# Side-chain swaps in a nanobody against a Kordia response regulator

The target was an AraC family DNA-binding response regulator from Kordia, possibly just one domain of it: MKLFKKEKEEPKIKTLEISEDIILSIMDKLSEFERKQGFLKQVTLHSLAKKLGTNPKYLSKIINIHYEKNFSSYINDLRIQYLLRELKQDDSLKTQTVKAIGKKIGFGNTESFTKTFKKHTGINPSQYLNSLKE

The starting nanobody, numbered sequentially along its chain: QVQLQESGGGLVQAGGSLRLSCAVSGSIASRFYFDWYRQAPGKQRELVASLINRTRTNYADSVKGRFTITRDNAKNTVYLQMNSLKPEDTAVYYCHATRADPADDNALIEYWGQGTQVTVSS

The predicted pose of the binder on its target:
Amino acid sequence: MKLFKKEKEEPKIKTLEISEDIILSIMDKLSEFERKQGFLKQVTLHSLAKKLGTNPKYLSKIINIHYEKNFSSYINDLRIQYLLRELKQDDSLKTQTVKAIGKKIGFGNTESFTKTFKKHTGINPSQYLNSLKE
Amino acid sequence: QVQLQESGGGLVQAGGSLRLSCAVSGSIASRFYFDWYRQAPGKQRELVASLINRTRTNYADSVKGRFTITRDNAKNTVYLQMNSLKPEDTAVYYCHATRADPADDNALIEYWGQGTQVTVSS
Repeated sequence: MKLFKKEKEEPKIKTLEISEDIILSIMDKLSEFERKQGFLKQVTLHSLAKKLGTNPKYLSKIINIHYEKNFSSYINDLRIQYLLRELKQDDSLKTQTVKAIGKKIGFGNTESFTKTFKKHTGINPSQYLNSLKE
Repeated sequence: QVQLQESGGGLVQAGGSLRLSCAVSGSIASRFYFDWYRQAPGKQRELVASLINRTRTNYADSVKGRFTITRDNAKNTVYLQMNSLKPEDTAVYYCHATRADPADDNALIEYWGQGTQVTVSS
């Protein structure tokens, strides 16, 4: 009786008018950027687009279509995911200040770090770090 | 304030050529990324050509090998050379410019020209 699901709307990728070869090239370079943890450094839409051999318009569109995020969310989500993995493996991070951790993973300010961390985990970074000191 | 003015449109026979120009006013035209779009009656506006960077361009499949986008920084002008024109190329052609928002490095500002009509007769 309750098995009826709403039909999922397919992604509407009508506005990305770039040749498939260019899209795949940029996606490959984004994958390499992630693998090399480039998101831990200061990075802007313009600077990353230049590094990847594209422009901010194309990079922004590709990130929006394929990751369903704007550039800032894309980068900050990667930073938080990295931190959560590292907190499981590196005890020295558990004793660092919230400010030091946020800066280490590339956030420009602690407010932005705290907000993004709480969005992912439901609690502030200080609460999370305290819970690990058992 | 940035303004874009297209010119060079008109009526041309199939197989002919036109060169569109987009004159760019304003002091920082060198910081912009330029495209050409077109819109045929009853259709959505579509990308025709892009200057991705100094060495890379993008073209719609329907115009590859026939159209060439170029830029002359000294004249603050972007061009679209259109060769081997077909009736299906009939549209209003728009110059489009994008730049990083100076107030937010992760945002974009877009500018559009008024458009120039290209009509290709059979």

Every structure and binding outcome here was computed, and none was measured.

## I52S/D105Y

The predicted affinity of the first mutant, I52S/D105Y, trailed far behind that of the starting design. In the binder's CDR2, I52 had rested against target I22, T54 and Y58, while D105 in CDR3 met target T44. The mutant could not be reliably placed on the target. Serine probably left a greasy patch uncovered, though the bulky tyrosine may also have interfered.

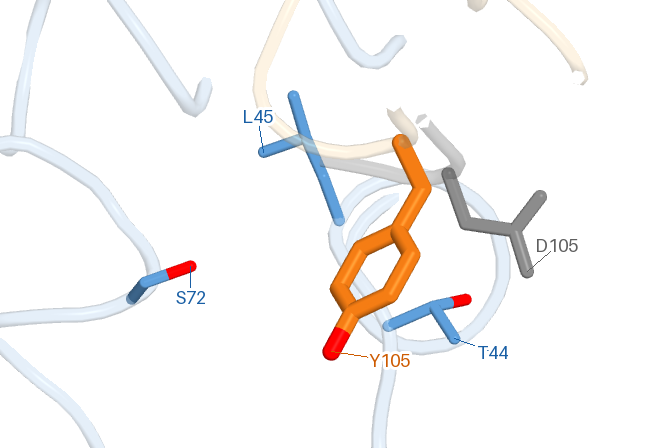
D105Y overlaid on the earlier pose near target T44, L45 and S72, with the old side chain gray, the new one orange and target residues blue. These views use one predicted model apiece and draw its polar contacts as dashes; the text follows the consensus of the predictions, so the two can differ.

## Y33L

Relative to the starting design, Y33L made the nanobody a much poorer predicted binder. This CDR1 tyrosine had lain against target N55 and P56, and with leucine no convincing complex emerged. Aromatic rings stack well on proline, and leucine presumably lacked the shape or reach to stand in.

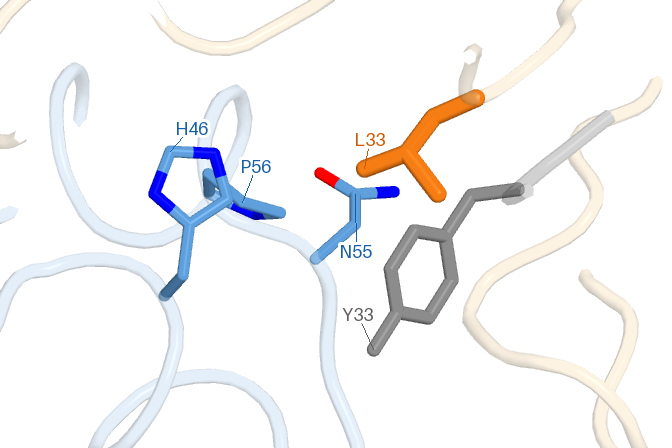
Y33L beside target H46, N55 and P56.

## I52S/N53K/N58I

As I read the prediction, I52S/N53K/N58I was a large loss for binding. Besides shrinking I52, it replaced two CDR2 asparagines: N53 had hydrogen-bonded to the backbone of target G53, and N58 to target Y58 and the backbone of E17 and S19. The binding pose became uncertain, and no single swap could be blamed.

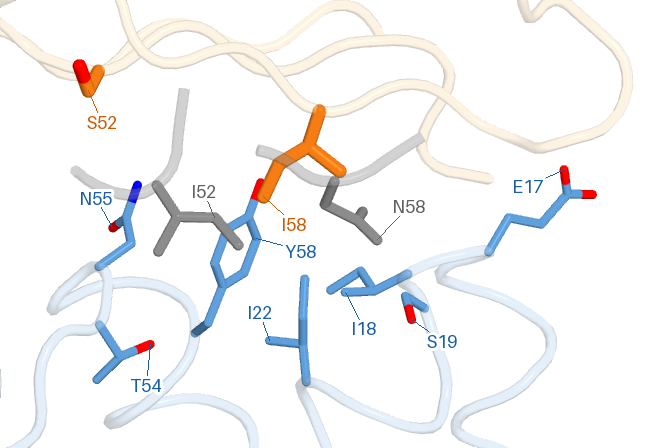
N58I and I52S among target E17, S19, I22, T54 and Y58.

## Y33R/N53S

Our model suggested that Y33R/N53S severely hindered recognition of the target, leaving no dependable pose. Arginine replaced the ring at target P56 with a flexible, charged chain, and serine may have been too short to reach target G53. Either could have mattered.

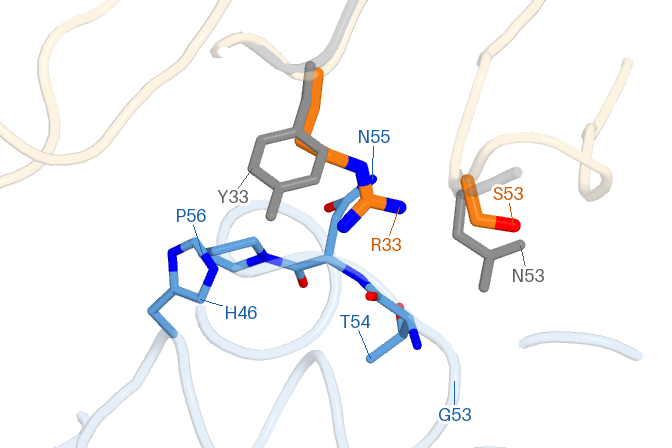
Y33R and N53S overlaid on the earlier pose near target G53, N55 and P56.

## D35P

My guess from the prediction is that D35P greatly weakened binding. D35, in CDR1, had formed a salt bridge with target K57, and the mutant found no settled position on the target. Proline removed the charge and could also have distorted the nanobody's strand.

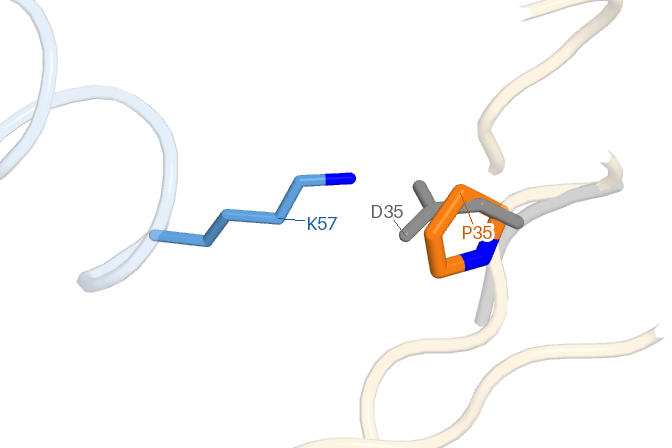
D35P overlaid on the earlier pose beside target K57.

## R54D/R56I

The predicted affinity conferred by R54D/R56I exceeded that of the starting design. In CDR2, R56 had put a positive charge near target K29, whereas the isoleucine only grazed target G53. Position 54 made no lasting contact as either residue. Less repulsion from this lysine-rich target is a plausible explanation, to which both swaps could have contributed. This mutant became the working design.

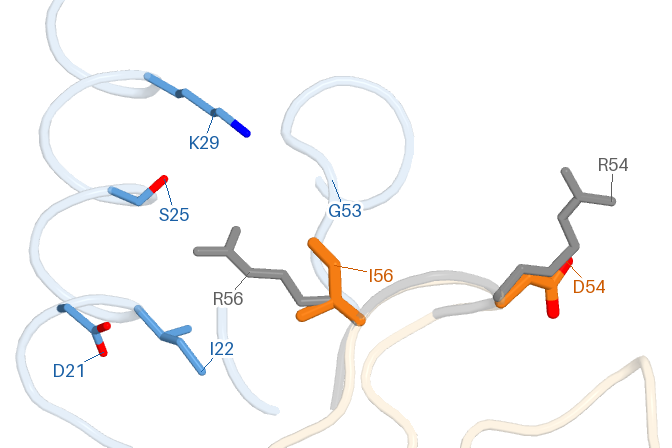
R56I and R54D with target I22, K29 and G53.

## N106D

Relative to the working design, N106D made the nanobody a better predicted binder. In CDR3, N106 had by then been touching target N70 and hydrogen-bonding to S72 and the backbone of F71 and S72. Aspartate kept all that, added a hydrogen bond to N70 and nestled against S72. A carboxylate often suits the exposed backbone NH groups at the start of a helix, which may explain the gain. The swap was kept.

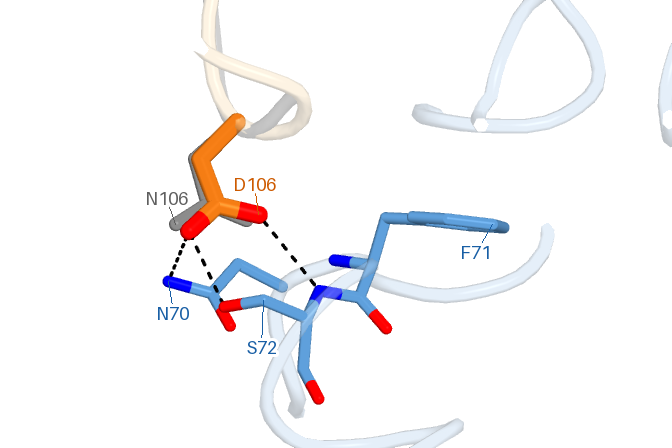
N106D against target N70, F71 and S72.

## L108I

The way I see it, L108I was a predicted gain for binding, and it joined the working design. Both side chains sat against target P56 and K57 from CDR3, while the binder's framework Y37 lost its hydrogen bond to K57. Isoleucine's branching may have fitted better, but the contacts did not explain the improvement.

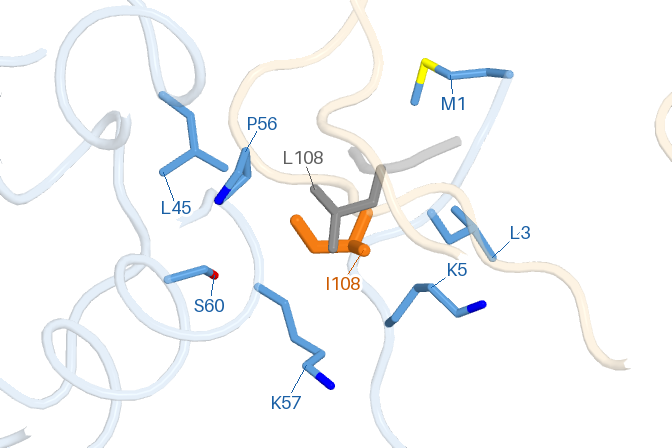
L108I near target L45, P56, K57 and S60.

## T55V

Our model suggested that T55V had little effect on recognition. Neither threonine nor the similarly sized valine held a contact with the target from this CDR2 position. Binder T98 came up against target K57 without apparent benefit, and the swap was dropped.

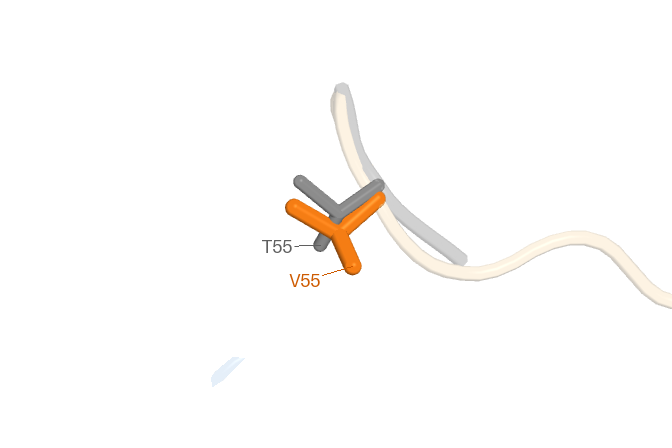
T55V, with no target residue close enough to draw.

## F32Y

My guess, going by the model, is that F32Y left binding about unchanged. Neither ring engaged the target consistently from this spot in CDR1, so the added hydroxyl apparently had nothing to offer. The working design stayed as it was.

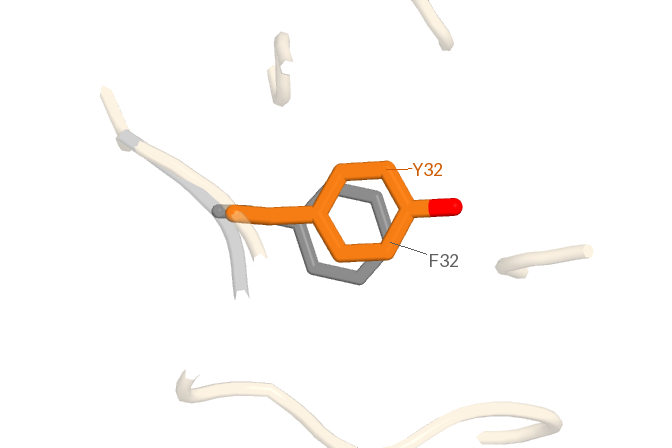
F32Y, with no target residue near enough to show.

## D101Y

The computed affinity with D101Y fell far short of the working design's. Neither residue at this CDR3 position had a stable target contact, but the neighbors shifted. Binder A100 left target L45 and H46, and I108 traded K57 for S60. New contacts from binder Y37 and T98 to K57 did not compensate. The aspartate may have helped shape the loop or supplied useful negative charge.

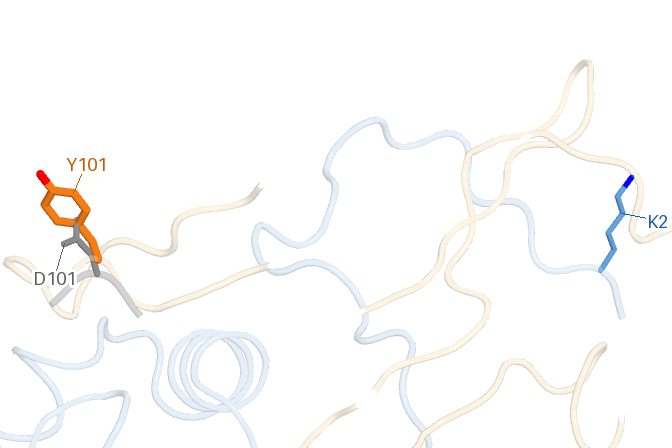
D101Y with target K2.

## F32Y/T98S/A107R

Compared with the working design, F32Y/T98S/A107R gave a better predicted binder, and all three swaps were carried forward. Position 32 in CDR1 and position 107 in CDR3 stayed largely clear of the target, and S98, like T98, only brushed target K57. Elsewhere, binder Y37 regained its hydrogen bond to K57, H96 settled against that lysine, and S50 drew up to target Y58. The effect looked indirect. F32Y had been neutral alone, pointing to the CDR3 swaps or the combination.

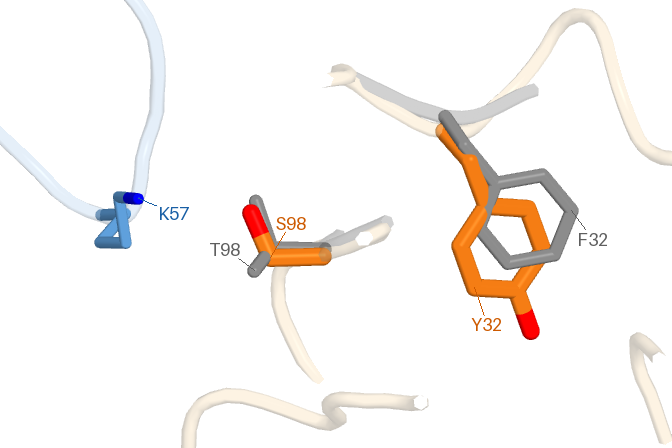
T98S and F32Y with target K57.

## A100F

To my eye, the prediction made A100F a heavy loss for binding. This CDR3 alanine had tucked against target L45, H46 and P56, and phenylalanine gave no trustworthy complex. The space probably fitted a methyl group but not a ring.

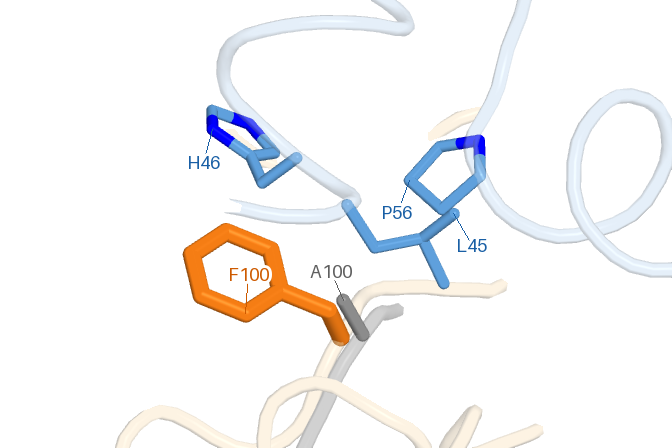
A100F beside target L45, H46 and P56.

## Y33F/I108K

The model suggested that Y33F/I108K badly impaired recognition, and the pose was again unresolved. Binder Y33 had met target N55 and P56, and I108 had covered P56, K57 and S60. A lysine next to K57 could have been repelled, but the missing tyrosine hydroxyl might also have counted.

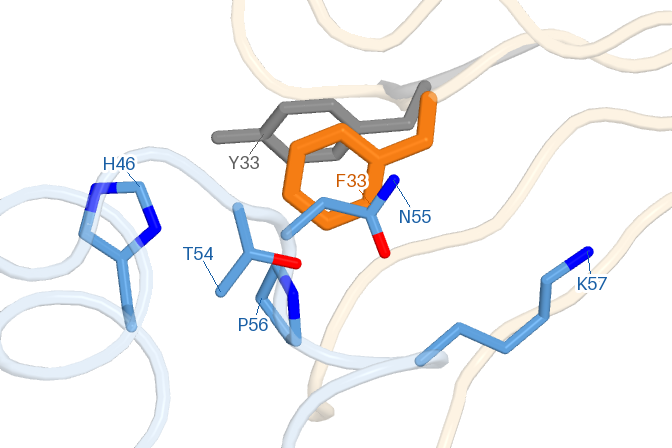
Y33F overlaid on the earlier pose near target N55, P56 and K57.

## N58S

I would guess from the prediction that N58S left binding much the same. Serine kept this CDR2 position's contact with target I18 and its hydrogen bond to the S19 backbone. It let go of target I22, which binder I56 picked up, perhaps evening things out. The working design retained N58.

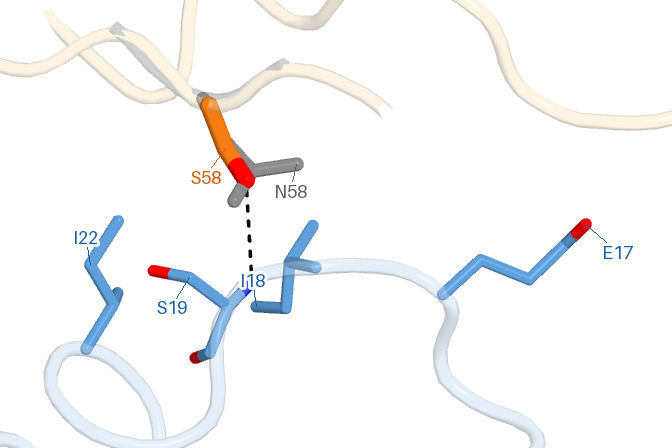
N58S alongside target I18, S19 and I22.

## T57R

The predicted affinity conferred by T57R roughly equaled that of the working design. Both residues only skimmed target I22 from CDR2, and binder I52 lost touch with I22 at no clear cost. The position seemed peripheral, and the swap was not kept.

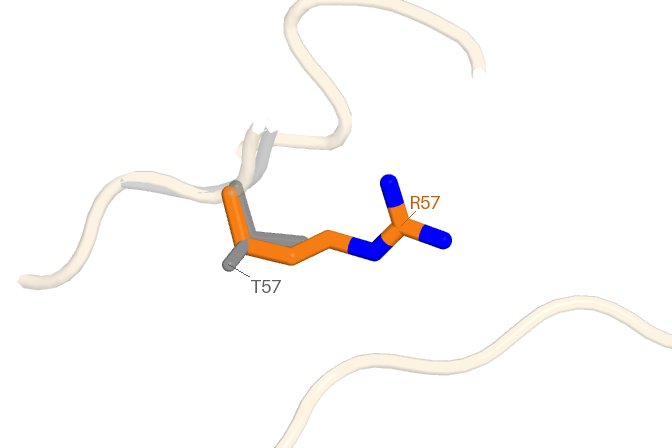
T57R, with no target residue close enough to draw.

## The final design

The best design carried F32Y/R54D/R56I/T98S/N106D/A107R/L108I. It had a confidently modelled interface and was predicted to bind far better than the start.

Its sequence was: QVQLQESGGGLVQAGGSLRLSCAVSGSIASRYYFDWYRQAPGKQRELVASLINDTITNYADSVKGRFTITRDNAKNTVYLQMNSLKPEDTAVYYCHASRADPADDDRIIEYWGQGTQVTVSS

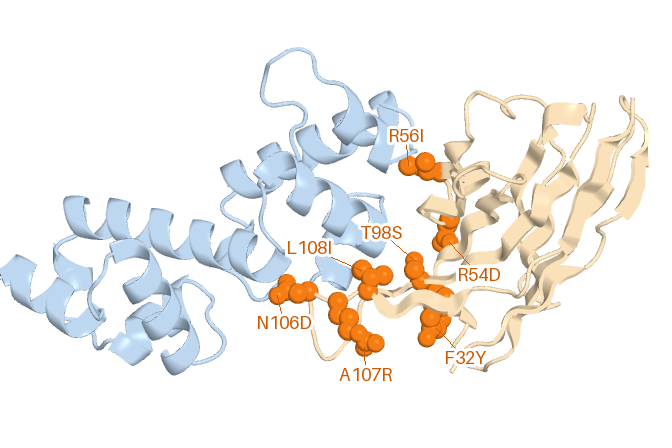
The final complex, with the target pale blue, the binder pale orange and the side chains that differ from the start as orange spheres.

## What this target wants

The predictions favored a binder that surrounds target P56 and K57. That meant tyrosine at binder position 33, a small alanine at 100 and isoleucine at 108, with acidic D35 pairing with the lysine and Y37 and H96 alongside. In CDR3, aspartate at 106 suited target N70, F71 and S72, while D105 met T44, L45 and F71.

In CDR2, the favored design kept hydrophobic I52 against target I22, T54 and Y58, and N53 on the G53 backbone, although neither was tested alone. Asparagine or serine served at 58, and positions 32, 55 and 57 tolerated the swaps tried.

The predictions argued against leucine at 33, proline at 35 and bulky aromatics at 100 or 101. Positive charge near target K29 or K57 also looked unfavorable, though that evidence came from paired swaps, and arginine was accommodated at binder positions 57 and 107, where it made little or no contact.